# Substitutions in a minibinder against a Herbaspirillum LprI-like protein

The target is the lysozyme inhibitor LprI-like N-terminal domain-containing protein from Herbaspirillum.

Target sequence: MKALLRSLSLLGALLVLGSQAAQAADCTKAATQAEMNACASQTLTQSDADLNATYMAYRDKLDRARQNELREVQLAWLKYRDLSCRFESAASAGGSVAATVRQTCLAEKTRQRTDELKALAGCQEGDVACVR

Starting minibinder sequence: QGFFEIDLENPTEEQVKKAYKNAKILRKGFKELIEKEGDNGNLEKAVEVLAKYIKIFEEGLKKKDYKDVVKKLLSAKPLPQSAALYVGVLLNP

All structures and binding effects described here come from computational prediction, not from laboratory measurement.

## 1. F3H and I6E

The F3H/I6E mutant shows essentially unchanged predicted binding to the target. Both positions lie in the binder's N-terminal loop, and neither holds a steady contact before or after substitution. Although the pose shifts, replacing these hydrophobic side chains with polar ones removes no stable interaction. The starting sequence remains the working design.

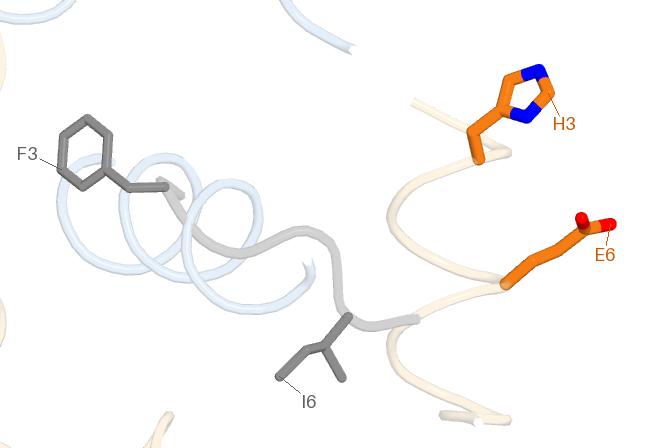
F3H and I6E with the old binder laid onto the new pose, old side chains in gray and new ones in orange; target residues, blue in the close-ups, are too distant to appear here. The close-ups each come from a single predicted structure, whose polar contacts are dashed; only those that persist from model to model count as bonds in the text.

## 2. L85A

Once L85A is introduced, the binder is predicted to bind the target more tightly. Leu85, in binder helix 4, packs against target Asp48, Leu51, Trp77 and Leu78, whereas alanine only grazes Asp48, Leu51, Asn52, Leu78 and Arg81. The binder repositions, and the backbones of its Ser82 and Gly88 gain hydrogen bonds to target Arg81 and Asn52, respectively. Leucine may therefore act as a wedge, with the smaller side chain letting the helix settle closer. L85A enters the working design.

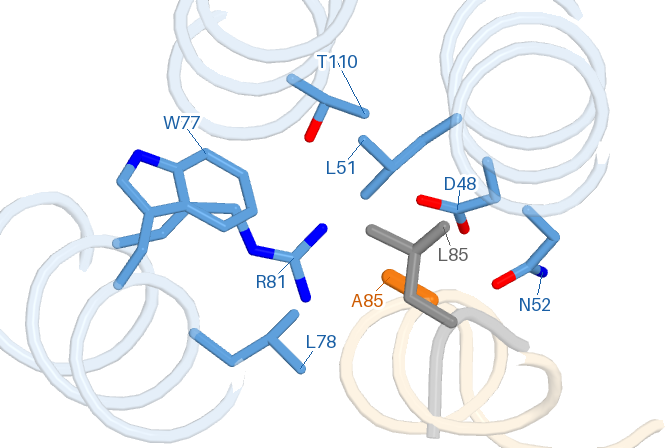
L85A among target residues including Asp48, Leu51, Asn52, Trp77, Leu78 and Arg81.

## 3. A85L and G88D

Should A85L and G88D be made together, the target is expected to be held far more weakly. Both lie in binder helix 4. Leu85 recovers its earlier packing, and Asp88 packs against and hydrogen-bonds to target Asn52, previously reached by the glycine backbone. Binder Glu37 gains a backbone hydrogen bond to target Lys79, but binder Asn40, Ser82 and Ala84 lose contacts with target Lys79, Arg81 and Asp48, respectively.

Restoring leucine reverses a favorable substitution and probably explains part of the loss. Placing a charge against the target surface may add to it, although Asp88 is not tested alone. Neither substitution is kept.

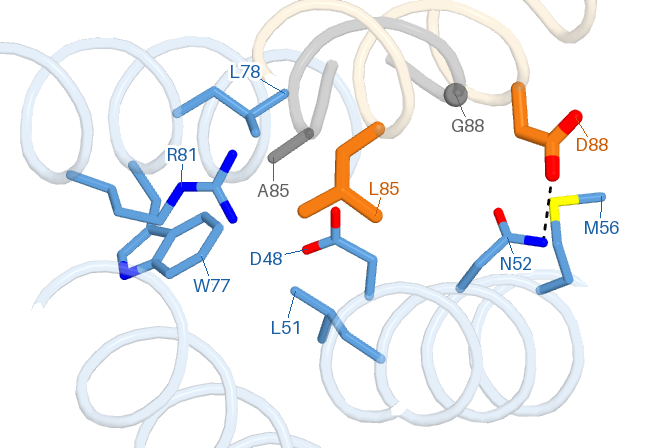
A85L and G88D with target residues including Asp48, Leu51, Asn52, Met56, Trp77 and Leu78.

## 4. N40E

As for N40E, the binder ends up binding about as well as before in the model. Binder loop residue Asn40 packs on target Lys79 and hydrogen-bonds through the backbone with Arg86. Glutamate retains that bond and adds a salt bridge to Arg86, but gives up the packing. Binder Ala85 now rests on target Asp48, while binder Ser82 loses its bond to target Arg81. These gains and losses appear to cancel, and the working design keeps Asn40.

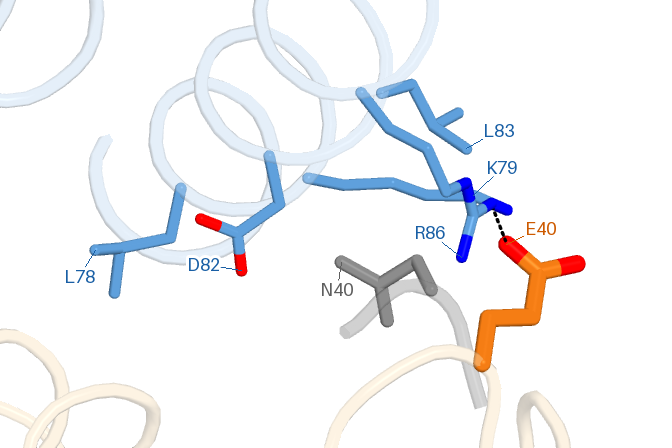
N40E near target Leu78, Lys79, Asp82, Leu83 and Arg86.

## 5. G88V

The G88V mutant shows improved predicted binding. Gly88 in binder helix 4 offers only a backbone hydrogen bond to target Asn52, whereas valine packs against Asn52, Tyr55 and Met56. A compact, uncharged side chain plausibly suits this patch because it covers the aromatic ring and methionine without the cost of stripping water from a charge, as Asp88 might require.

In the adjusted pose, binder Glu37 and Tyr86 gain packing on target Lys79 and Asp82, while binder Asn40 and Val89 lose packing on target Lys79 and Arg71. G88V joins L85A in the working design.

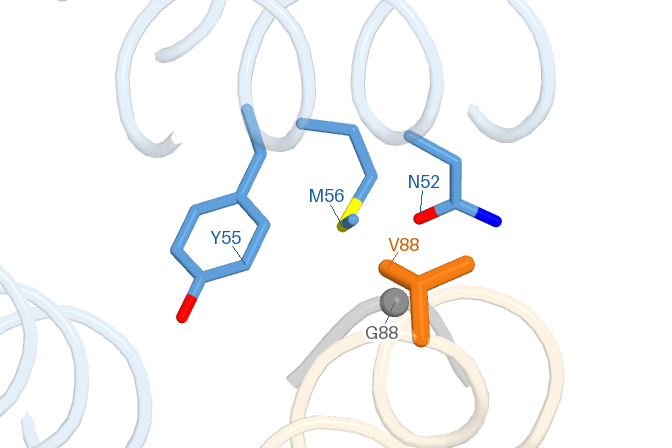
G88V beside target Asn52, Tyr55 and Met56.

## 6. I6L

With I6L in place, the binder is predicted to bind the target much as before. Neither isomer makes a steady contact from this position in the binder's N-terminal loop. As the pose moves, binder Asn40 regains packing on target Lys79 but loses a hydrogen bond to Asp82, and binder Asn92 loses its backbone bond to target Arg59. The rearrangement brings no evident net benefit, and I6L is not retained.

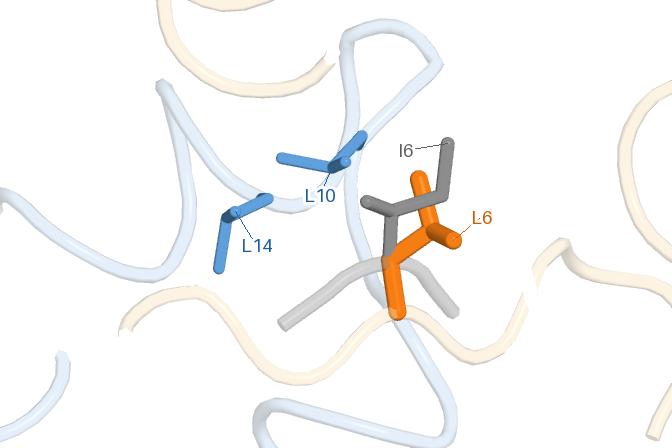
I6L with target Leu10 and Leu14.

## 7. I6F and N40Y

Should I6F and N40Y be combined, the target is expected to be held more tightly. In the binder's N-terminal loop, Phe6 brushes target Ser7 and Leu11, where isoleucine has no steady partner. Binder Tyr40 gives up the asparagine's hydrogen bond to target Asp82, keeps the backbone bond to Arg86, and extends the packing on Asp82 and Leu83 to include Lys79. Binder Glu37 no longer packs on target Lys79, and binder Asn92 loses its bond to target Arg59.

A broad aromatic ring can cover both leucine and the aliphatic stem of lysine, making Tyr40 the likelier contributor, but this mutant does not separate the two effects. Both substitutions are carried forward.

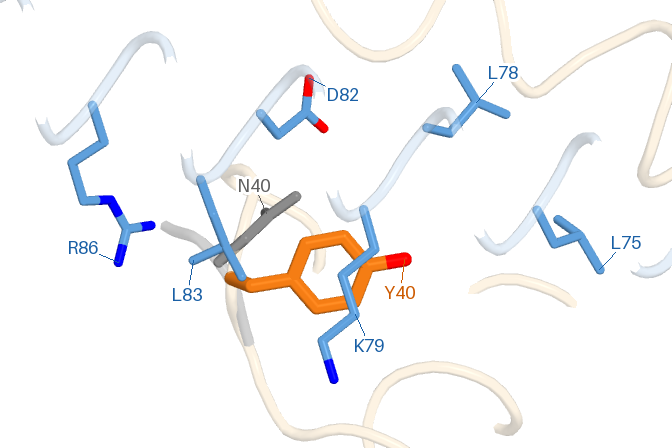
N40Y among target Leu75, Leu78, Lys79, Asp82, Leu83 and Arg86.

## 8. L33V and V87S

As for L33V with V87S, the binder ends up with weaker predicted binding. Leu33 in binder helix 1 packs on target Leu75, a contact that the shorter valine does not sustain. In helix 4, Val87 has no steady target partner, and serine only skims target Asn52. Binder Glu37 recovers packing on target Lys79.

Loss of the leucine pairing is a plausible cause, though serine could also unsettle helix 4, and the two are not tested separately. The working design retains Leu33 and Val87.

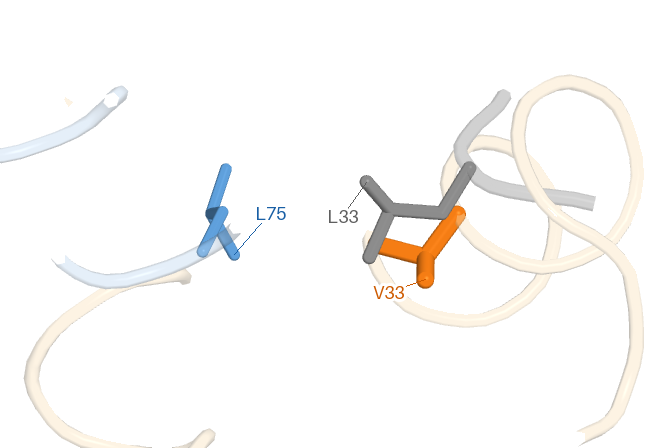
L33V opposite target Leu75.

## 9. F4Y and Y86W

The F4Y/Y86W mutant shows greatly reduced predicted binding. In the binder's N-terminal loop, Tyr4 packs on target Leu10, which phenylalanine only grazes. In helix 4, Tyr86 packs on target Leu78 and Asp82 and hydrogen-bonds to Asp82. Tryptophan keeps a hydrogen bond to Asp82 and packs on Leu75, Leu78 and Lys79. Binder Tyr53 and Val89 gain packing on target Leu14 and Leu78, while binder Leu33 loses target Leu75.

The bulkier indole may displace Leu33 and disturb the fit, but the contacts alone do not account for so large a loss, and neither substitution is isolated. Both are discarded.

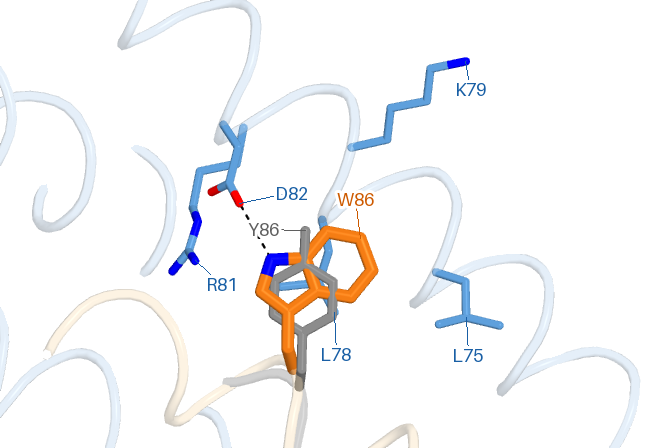
Y86W with target Leu75, Leu78, Lys79, Arg81 and Asp82.

## 10. A84Q

Once A84Q is introduced, the binder is expected to bind about as before. Despite a shift in pose, alanine and glutamine at this helix 4 position both pack on target Asp48 and form a backbone hydrogen bond with Asn52. The longer side chain is accommodated but finds no new partner, and Ala84 stays.

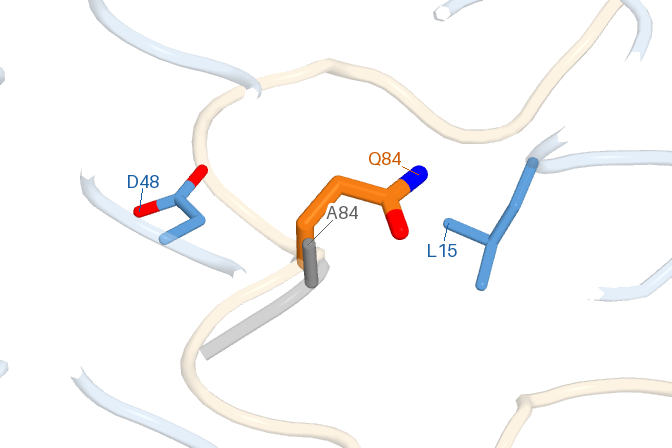
A84Q with target Leu15 and Asp48.

## 11. F4E

Should F4E be made, the target is predicted to be held about equally tightly. The binder's N-terminal loop trades the light touch of Phe4 on target Leu10 for a main-chain hydrogen bond between Glu4 and target Ser7. Binder Phe6, Ala19 and Tyr53 also come to pack on target Ser9, Leu10 and Leu11, respectively.

Tolerance of so drastic a change suggests that position 4 matters little, and points indirectly to Trp86 as the liability in mutant 9. The working design is unchanged.

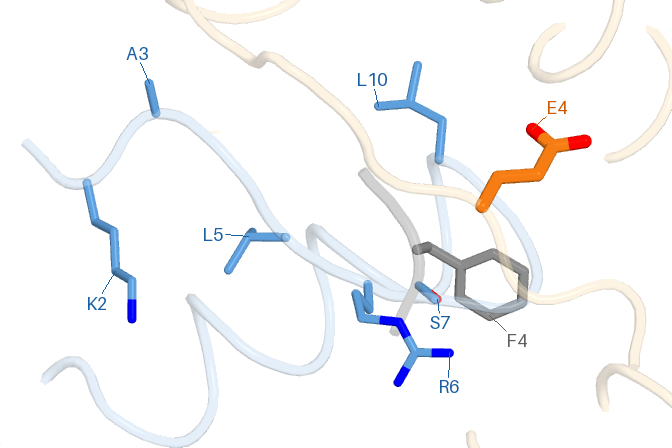
F4E beside the target's N-terminal residues, including Arg6, Ser7 and Leu10.

## 12. Y40D

As for Y40D, the binder ends up binding worse in the model. Aspartate in this binder loop keeps the backbone bond to target Arg86 and adds packing and a salt bridge there, while binder Asn92 regains its bond to target Arg59. However, the tyrosine's packing on target Lys79, Asp82 and Leu83 disappears, and the new carboxylate lies close to the like-charged Asp82.

Lost coverage and repulsion probably outweigh the salt bridge. This agrees with mutant 4, where the same ion pairing offers no advantage over asparagine. Tyr40 is retained.

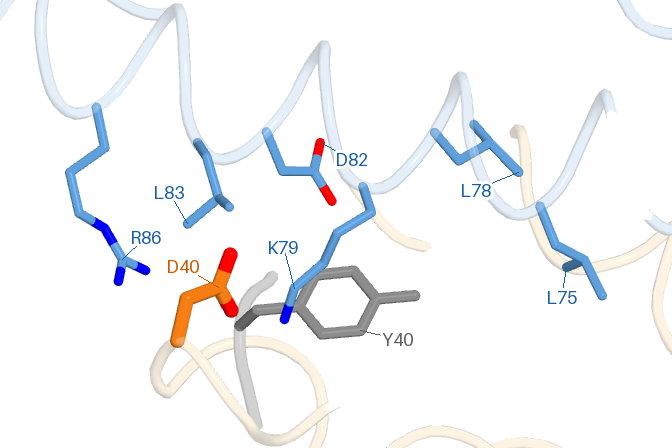
Y40D near target residues including Lys79, Asp82, Leu83 and Arg86.

## 13. K18R

The K18R mutant shows little change in predicted binding. The pose shifts, but neither lysine nor arginine at this position in binder helix 1 engages the target steadily. The substitution preserves the positive charge and creates no lasting interaction, and the working design keeps Lys18.

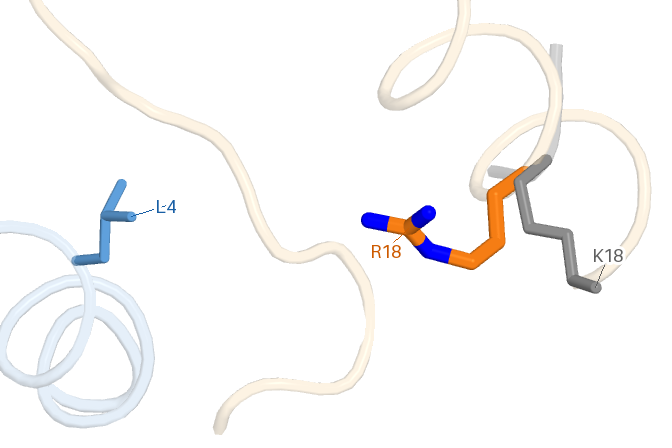
K18R with target Leu4.

## 14. G41S

With G41S in place, the binder is predicted to bind much as it did. Binder loop residue Gly41 has no steady contact, whereas serine packs on target Asp82 and hydrogen-bonds to it. In the shifted pose, binder Leu33 leaves target Leu75, and binder Ser82 and Pro93 lose backbone bonds to target Arg81 and Arg59. The local gain seems to be offset by these losses, and G41S is not carried forward.

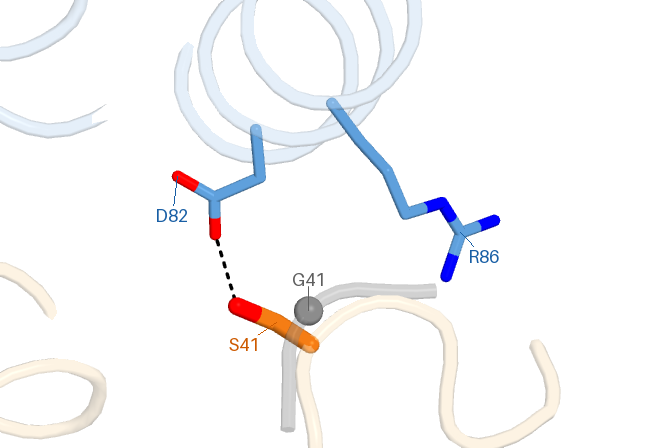
G41S next to target Asp82 and Arg86.

## 15. E5H

Should E5H be made, the target is expected to be held about as tightly as before. Glu5 in the binder's N-terminal loop has no steady partner, and histidine makes only glancing contact with target Ser7, Leu8 and Ser9. Such contact is probably too slight to matter, and Glu5 remains.

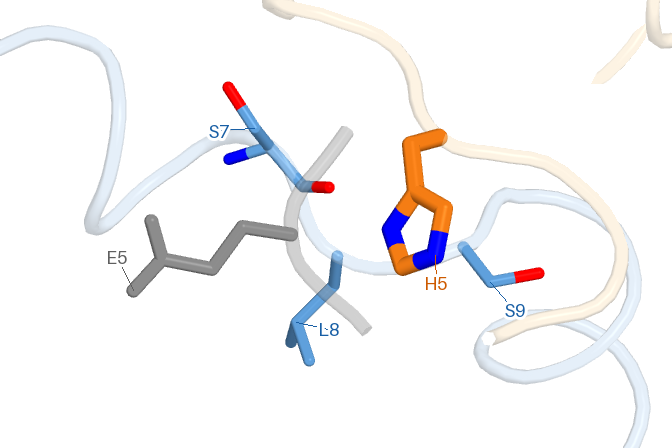
E5H near target Ser7, Leu8 and Ser9, with the old binder laid onto the new pose.

## 16. F3Y

As for F3Y, the binder ends up with about the same predicted affinity. Unlike phenylalanine, Tyr3 in the binder's N-terminal loop packs on target Leu11. The pose also brings binder Leu8 onto target Leu8 and binder Pro78 onto target Leu14. As with F4E, added contact with the target's N-terminal segment yields no clear benefit, and the substitution is not kept.

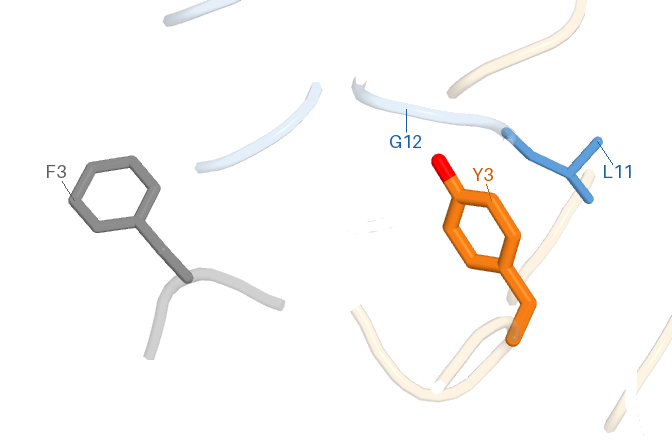
F3Y beside target Leu11 and Gly12.

## Final design and interface preferences

The best design is mutant 7, which carries I6F, N40Y, L85A and G88V. It is predicted to bind far better than the starting design, and its interface is modelled with confidence.

Final sequence: QGFFEFDLENPTEEQVKKAYKNAKILRKGFKELIEKEGDYGNLEKAVEVLAKYIKIFEEGLKKKDYKDVVKKLLSAKPLPQSAAAYVVVLLNP

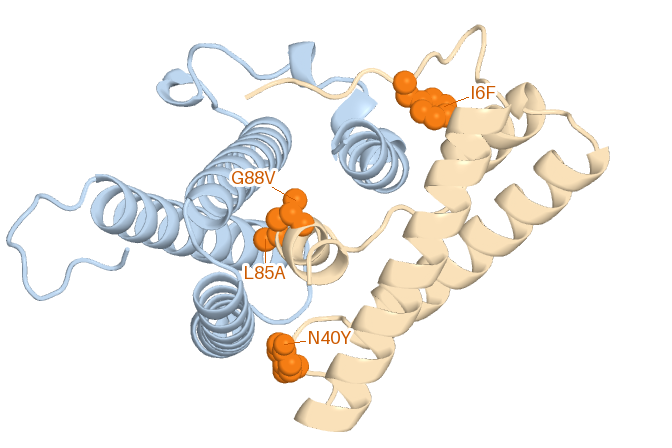
The final complex, with the target in pale blue, the binder in pale orange and side chains that differ from the start as orange spheres.

Binder helix 4 carries most of the interface. The predictions favor a small residue at position 85, where alanine outperforms leucine, and a compact hydrophobic one at 88, against target Asn52, Tyr55 and Met56. They support keeping binder Tyr86 on target Leu78 and Asp82, and binder Leu33 on target Leu75, although both are varied only in double mutants. At binder position 40, they favor an aromatic ring across target Lys79, Asp82 and Leu83.

Several other contacts persist without being tested by substitution. Binder Gln81 hydrogen-bonds to target Ser41, Thr45 and Gln103, binder Val89 packs on target Tyr55, Gln74 and Leu75, and binder Glu37 forms a salt bridge with target Lys79. At the binder's C-terminus, Asn92 rests on target Met56 and the Pro93 backbone bonds to target Arg59.

The predictions disfavor bulk at binder position 85 and aspartate at 40, beside target Asp82. With less certainty, they also argue against aspartate at 88, tryptophan at 86, and shortening Leu33 together with making position 87 polar. Extra contacts from the binder's N-terminal loop bring little predicted gain on their own. What the models favor is a closely seated helix 4, supported by well-fitted hydrophobic and aromatic packing.